The target is a HigA family addiction module antidote protein from Oceanospirillaceae.

Target sequence: MKSSLHLRKPEHPGRFLDRCYLKAMNINQSDLARELGISRRRINEIVNGQRAITADTALKLSYFFGTHPMIWLEKQQLWELYCVTRHRLR

Starting minibinder sequence: SGREKMRKYREFVRELKEEYGVTDEDIKRLSPAMIRSMRKIAAEGDPEKIEELKELIVFVLRNQ

Modelled complex:
Amino acid sequence: MKSSLHLRKPEHPGRFLDRCYLKAMNINQSDLARELGISRRRINEIVNGQRAITADTALKLSYFFGTHPMIWLEKQQLWELYCVTRHRLR
Amino acid sequence: SGREKMRKYREFVRELKEEYGVTDEDIKRLSPAMIRSMRKIAAEGDPEKIEELKELIVFVLRNQ
């Protein structure tokens, strides 16, 4: 049995945050950074898919948006699995 | 005006209830940030942005 997860590239959780939440709610990155107490550079890196969503950030996002923190963490895990699988296959 | 903004907000909430089955209890559970976005986007009146926000609200309510 092969357990390959390379059929479709998942969306980075930071791009999901931007596309589904920030754009739909008209919230810019500076405002989000201020509300979460996270630097604007860190928010920008997350949104651009350059930085992982940590558990701490997931909790802050969940409180601010009213979502379960696992929404963020599950997408982060899927992204990480994709990256490992792709690296293993070269 | 504030009366016009409140009228548009009430219409937005009514549409959420009618189109998606959202309850008054669901509305009470929404975060302050979501409520602020609902008021702002309803007041701006862009149908595409209104529909996008409704879809997000439903997603949030179903994935709590």

All structures and binding outcomes here are computed predictions, and none is a laboratory measurement.

## Mutant 1

In the starting binder, loop residue S31 hydrogen-bonds to the backbone of target F64. On helix 3, A33 rests against that same phenylalanine and K40 grazes target N26. What does S31Y/A33L/K40T do?

The mutant is predicted to bind far worse and cannot be placed reliably on the target. Two larger side chains may crowd target F64, though no single replacement can be blamed.

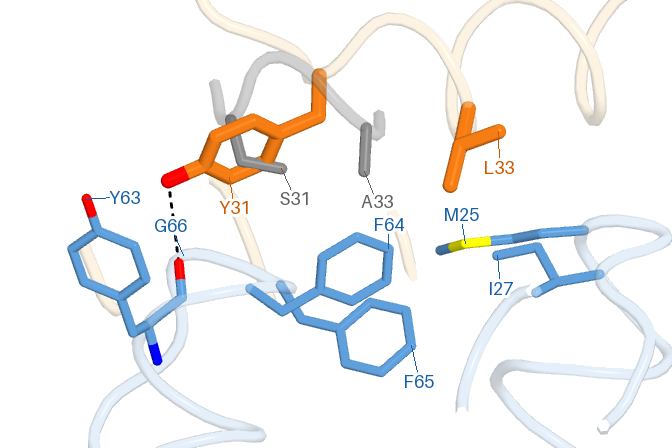
Binder S31Y and A33L near target M25, F64 and F65, with old side chains gray, new ones orange and target residues blue. Here and below, any dashes link polar atoms that lie close in one sampled model; the discussion ignores those that don't recur across predictions.

## Mutant 2

Binder L53, on helix 4, lies against target M25, while S31 bonds to target F64. How does S31A/L53A fare?

It ranks far lower than the start, with no dependable binding geometry. Alanine removes both a hydrogen-bonding hydroxyl and a hydrophobic surface, and either loss could be responsible.

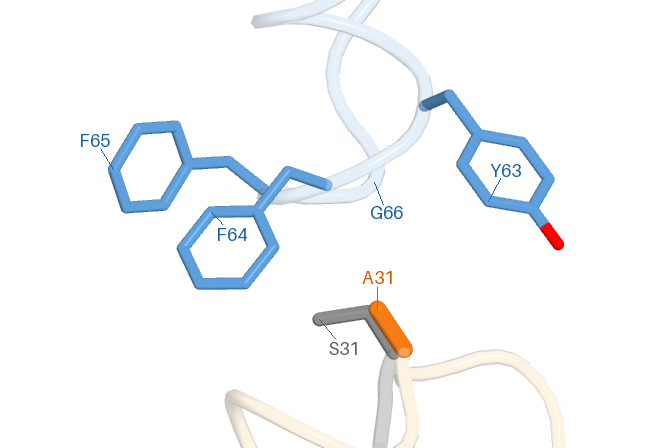
Binder S31A, overlaid on the earlier pose, beside target F64 and F65.

## Mutant 3

Binder K49, on helix 4, hydrogen-bonds to target N26 and the backbone of target K23. What follows from K49Q?

This mutant comes out ahead in the prediction and becomes the running best. Q49 has no stable target contact in this model. Binder I41 and E44 lose their contacts with target N26, and Q64 its bond to target G66, while binder F59 gains packing against target I71. That hydrophobic contact may help, but the contacts do not readily explain the gain.

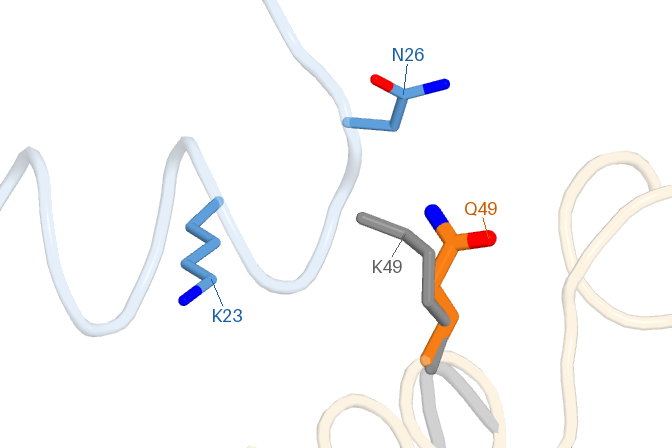
Binder K49Q with target K23 and N26.

## Mutant 4

With K49Q kept, binder E44 on helix 3 has no consistent partner, and S31 still bonds to the backbone of target F64. Where does S31T/E44Q rank?

It ranks far below the running best, and its placement is uncertain. Threonine keeps a hydroxyl and glutamine is close to glutamate in size, so the contacts offer no clear cause.

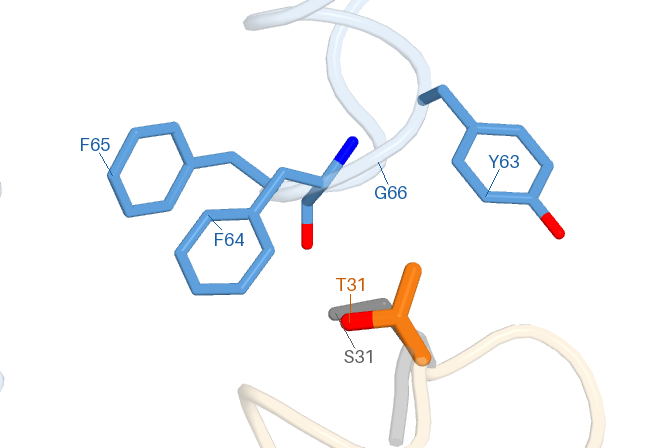
Binder S31T, superimposed on the earlier pose, near target F64 and F65.

## Mutant 5

Binder A33 sits against target F64, and E52 on helix 4 just brushes target A24. What is the effect of A33M/E52Q?

The pair is computed to be strongly unfavorable, and no trustworthy complex emerges. Methionine may be too long for the space alanine fills, although its effect is not separated from that of E52Q.

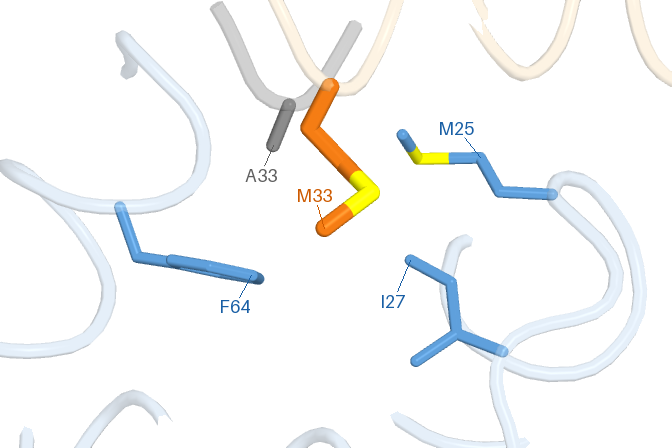
Binder A33M among target M25, I27 and F64.

## Mutant 6

How does S31W alone affect the binder loop, where serine bonds to the backbone of target F64?

It is predicted to be highly deleterious, leaving the binding mode unresolved. Tryptophan lacks the hydroxyl and is probably too bulky to sit so near the target's main chain.

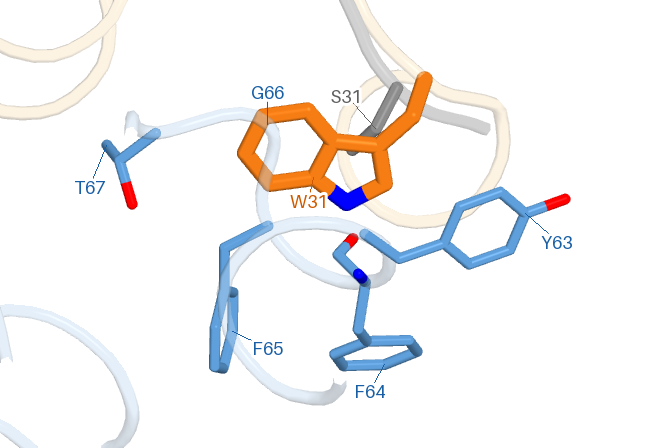
Binder S31W, laid onto the earlier pose, beside target Y63 through T67.

## Mutant 7

Binder E52 makes only glancing contact with target A24. What happens with E52Y?

The mutant comes out far behind in the prediction, without a reliable docked position. Even a lightly engaged site can matter, perhaps because a rigid aromatic ring does not fit against this target helix.

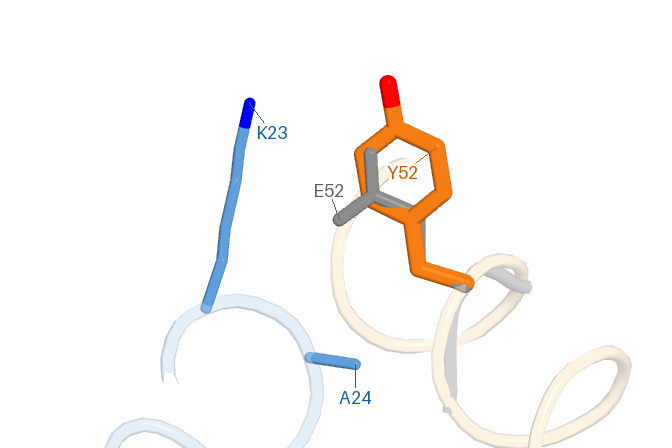
Binder E52Y, overlaid on the earlier pose, near target K23 and A24.

## Mutant 8

Near the binder's C terminus, N63 packs against target I71 and shares a backbone-to-backbone hydrogen bond with target H68. How does N63Y compare?

It is predicted to bind much worse. Y63 still meets target I71, but the backbone bond is gone. The larger ring plausibly shifts the binder's tail, since a side chain can disturb a bond it does not itself make.

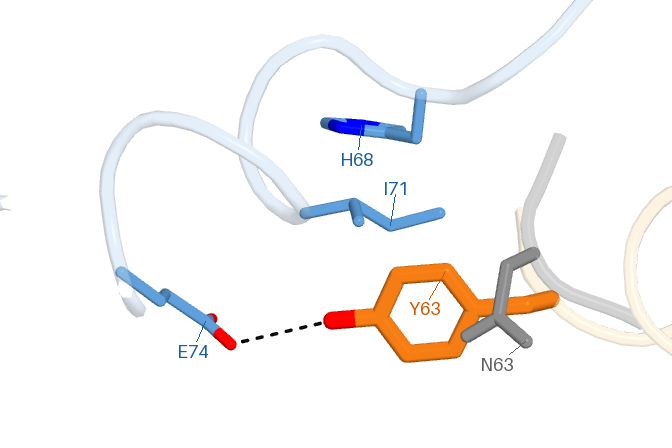
Binder N63Y with target H68, I71 and E74.

## Mutant 9

Binder S31 engages target F64, and N63 engages target H68 and I71. What does S31P/N63E bring?

The combination is computed to be very unfavorable, and its contacts cannot be assigned with confidence. Proline removes the hydroxyl and constrains the loop, while glutamate puts charge beside a hydrophobic residue. Either might hurt.

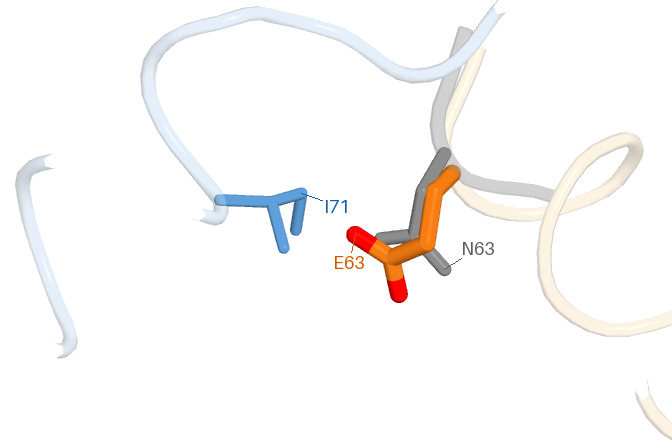
Binder N63E, superimposed on the earlier pose, next to target I71.

## Mutant 10

On binder helix 4, L53 contacts target M25, and F59 contacts target F16 and I71. How does L53R/F59Y do?

It ranks far lower and has no well-defined placement. Both replacements bring polar groups into hydrophobic contacts, where shedding water is likely to be costly.

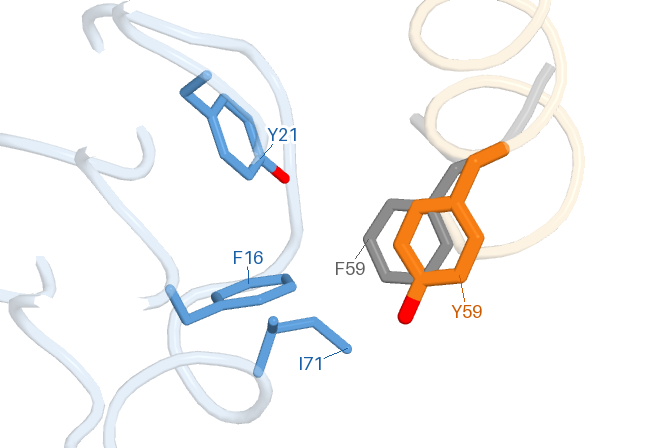
Binder F59Y, laid onto the earlier pose, among target F16, Y21 and I71.

## Mutant 11

Binder R36 on helix 3 skims target E35 and F64, L53 meets target M25, and L56 nestles among target C20, Y21, A24 and M25. What comes of R36E/L53V/L56V?

The mutant is predicted to bind far worse, with no credible arrangement on the target. The shorter valines may fail to reach the patch around target M25, though the charge reversal could also contribute.

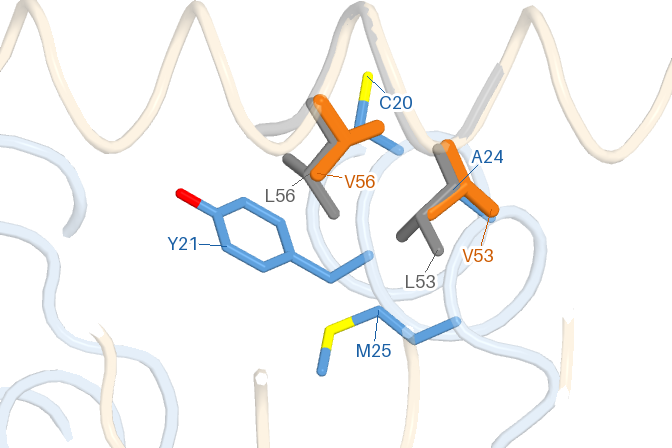
Binder L53V and L56V, overlaid on the earlier pose, facing target C20, Y21, A24 and M25.

## Mutant 12

The binder's last residue, Q64, lightly touches target G66 and H68. What does Q64H change?

The replacement is predicted to be strongly deleterious, and the complex becomes uncertain. The faint contacts of glutamine do not account for so large an effect.

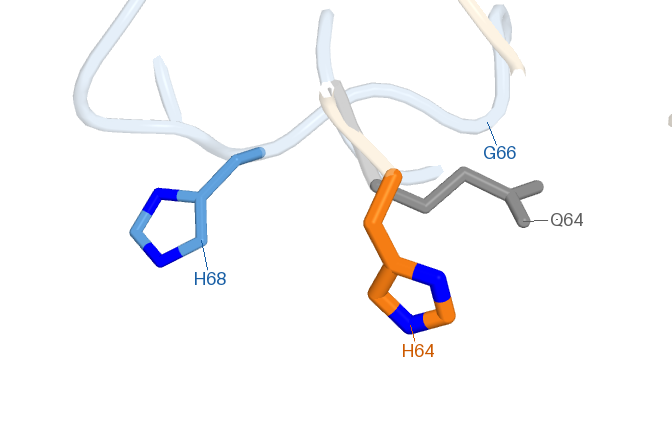
Binder Q64H beside target G66 and H68.

## Mutant 13

Binder S31 bonds to target F64, N63 contacts target H68 and I71, and Q64 grazes target G66 and H68. Where does S31P/N63S/Q64A land?

It comes out far behind in the prediction, lacking a dependable orientation. S31P, shared with mutant 9, is one suspect, but a smaller residue at binder position 63 may also give up packing against target I71.

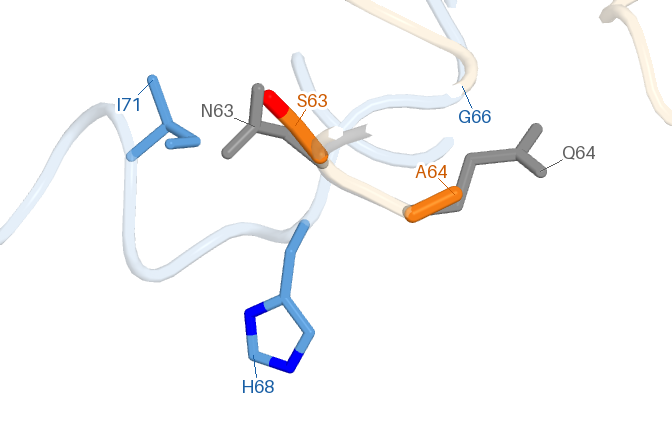
Binder N63S and Q64A, superimposed on the earlier pose, near target G66, H68 and I71.

## Mutant 14

The ring of binder F59 lies against target F16 and I71. What is the result of F59L?

This single replacement is computed to be highly unfavorable, and no reliable interface is modelled. Hydrophobicity alone seems insufficient here, and phenylalanine's reach and flat face probably matter.

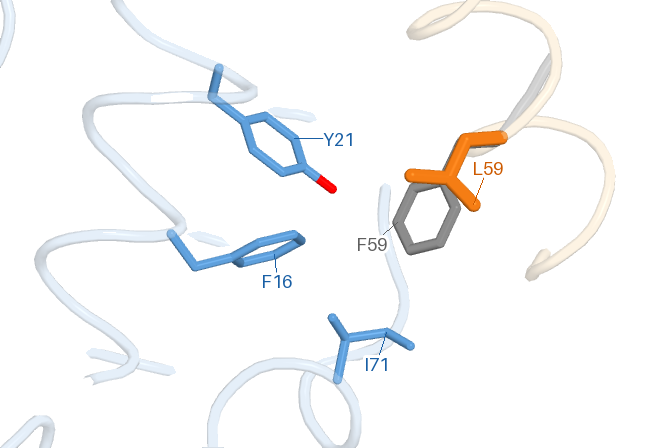
Binder F59L, laid onto the earlier pose, with target F16, Y21 and I71.

## Mutant 15

Binder K5 on helix 1 has no regular target contact, L56 packs against target C20, Y21, A24 and M25, and Q64 brushes target G66 and H68. How does K5M/L56P/Q64A fare?

It ranks much lower, with its position on the target unresolved. L56P is the likeliest cause, since proline would disrupt helix 4 and remove leucine's packing, but it is not tested alone.

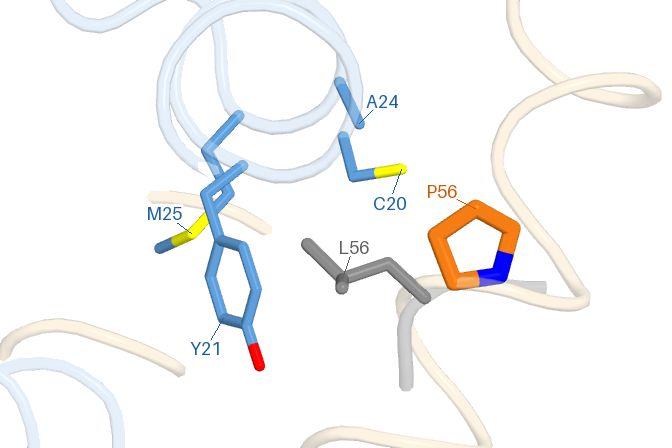
Binder L56P, overlaid on the earlier pose, by target C20, Y21, A24 and M25.

## Mutant 16

On binder helix 4, I50 has no lasting target contact and E52 only skims target A24. What does I50L/E52S do?

The mutant is predicted to bind better, and both replacements join K49Q in the running best. S52 now packs against target A24, while L50 remains without a steady partner. A small, uncharged serine may allow a closer approach than glutamate or tyrosine, though L50 could help through the binder's own fold.

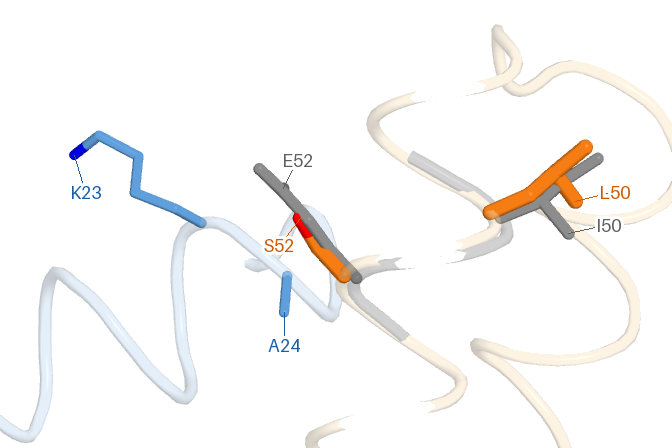
Binder I50L and E52S, shown with target K23 and A24.

## Mutant 17

Binder Y20 on helix 1 and E44 on helix 3 lack stable target contacts, and S31 bonds to the backbone of target F64. How does Y20K/S31T/E44Q compare?

The set is predicted to be beneficial and is carried forward. T31 keeps the backbone bond and adds packing against target F64 and F65, while Q44 grazes target N26 and K20 makes no steady contact. Binder K40 gains a bond to the backbone of target N26, and binder V60 trades target Y21 for G66.

Threonine's extra methyl group may help. Yet S31T/E44Q ranks far lower in mutant 4, so the result apparently depends on Y20K, on I50L/E52S, or on both.

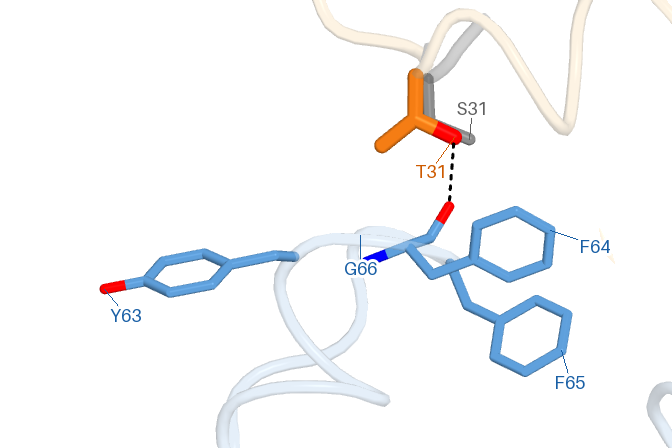
Binder S31T beside target Y63, F64, F65 and G66.

## Mutant 18

Binder A33 rests on target F64, R36 lightly touches target E35 and F64, and Q49 now hydrogen-bonds to the backbone of target K23 and A24. What follows from A33F/R36H/Q49I?

The mutant comes out far behind in the prediction and cannot be positioned with confidence. Phenylalanine may crowd target F64, and isoleucine's side chain cannot form hydrogen bonds, but the three effects are not separated.

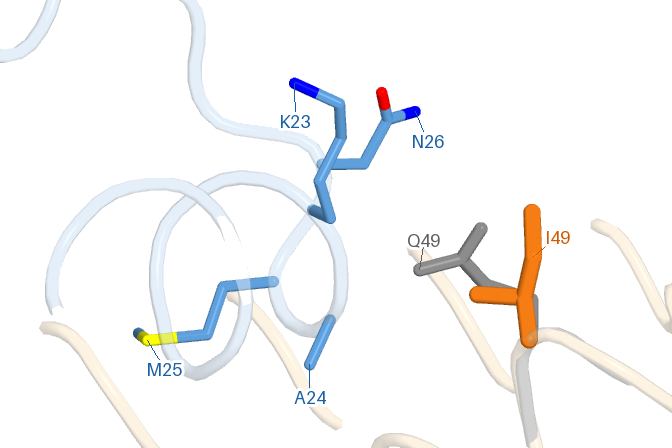
Binder Q49I, superimposed on the earlier pose, near target K23 through N26.

## The resulting design

Mutant 17 is the overall best. It carries Y20K/S31T/E44Q/K49Q/I50L/E52S, ranks far higher than the start, and has a confidently predicted interface.

Final sequence: SGREKMRKYREFVRELKEEKGVTDEDIKRLTPAMIRSMRKIAAQGDPEQLESLKELIVFVLRNQ

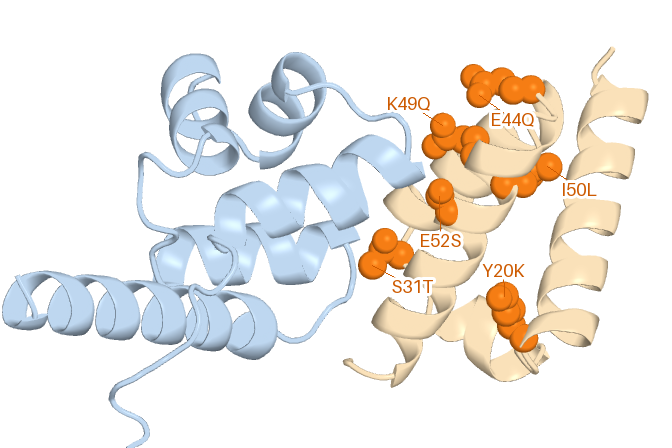
The whole final complex, with the target pale blue, the binder pale orange and side chains that differ from the start as orange spheres.

## What the predictions favor

The predictions favor a hydrophobic center. Binder M34, I41, L53 and L56 gather around target M25, with L56 also reaching target C20, Y21 and A24, and binder F59 spans target F16 and I71. Phenylalanine is preferred over leucine at position 59. The case for leucine at 53 and 56 rests on their contacts and on mutants with several replacements.

Around this center, they favor hydrogen bonds to the target's backbone, from binder T31 to target F64, S37 to M25, K40 to N26, Q49 to K23 and A24, and the main chain of N63 to H68. Binder position 31 suits a small hydroxyl side chain, either serine or, in the final background, threonine. Positions 33 and 52 appear to suit small residues, alanine and serine respectively.

They disfavor bulky rings at binder positions 31, 52 and 63, and histidine at 64. With less certainty, they also argue against enlarging A33, shortening the interface leucines, adding polar groups to the hydrophobic center, and placing proline at 31 or 56.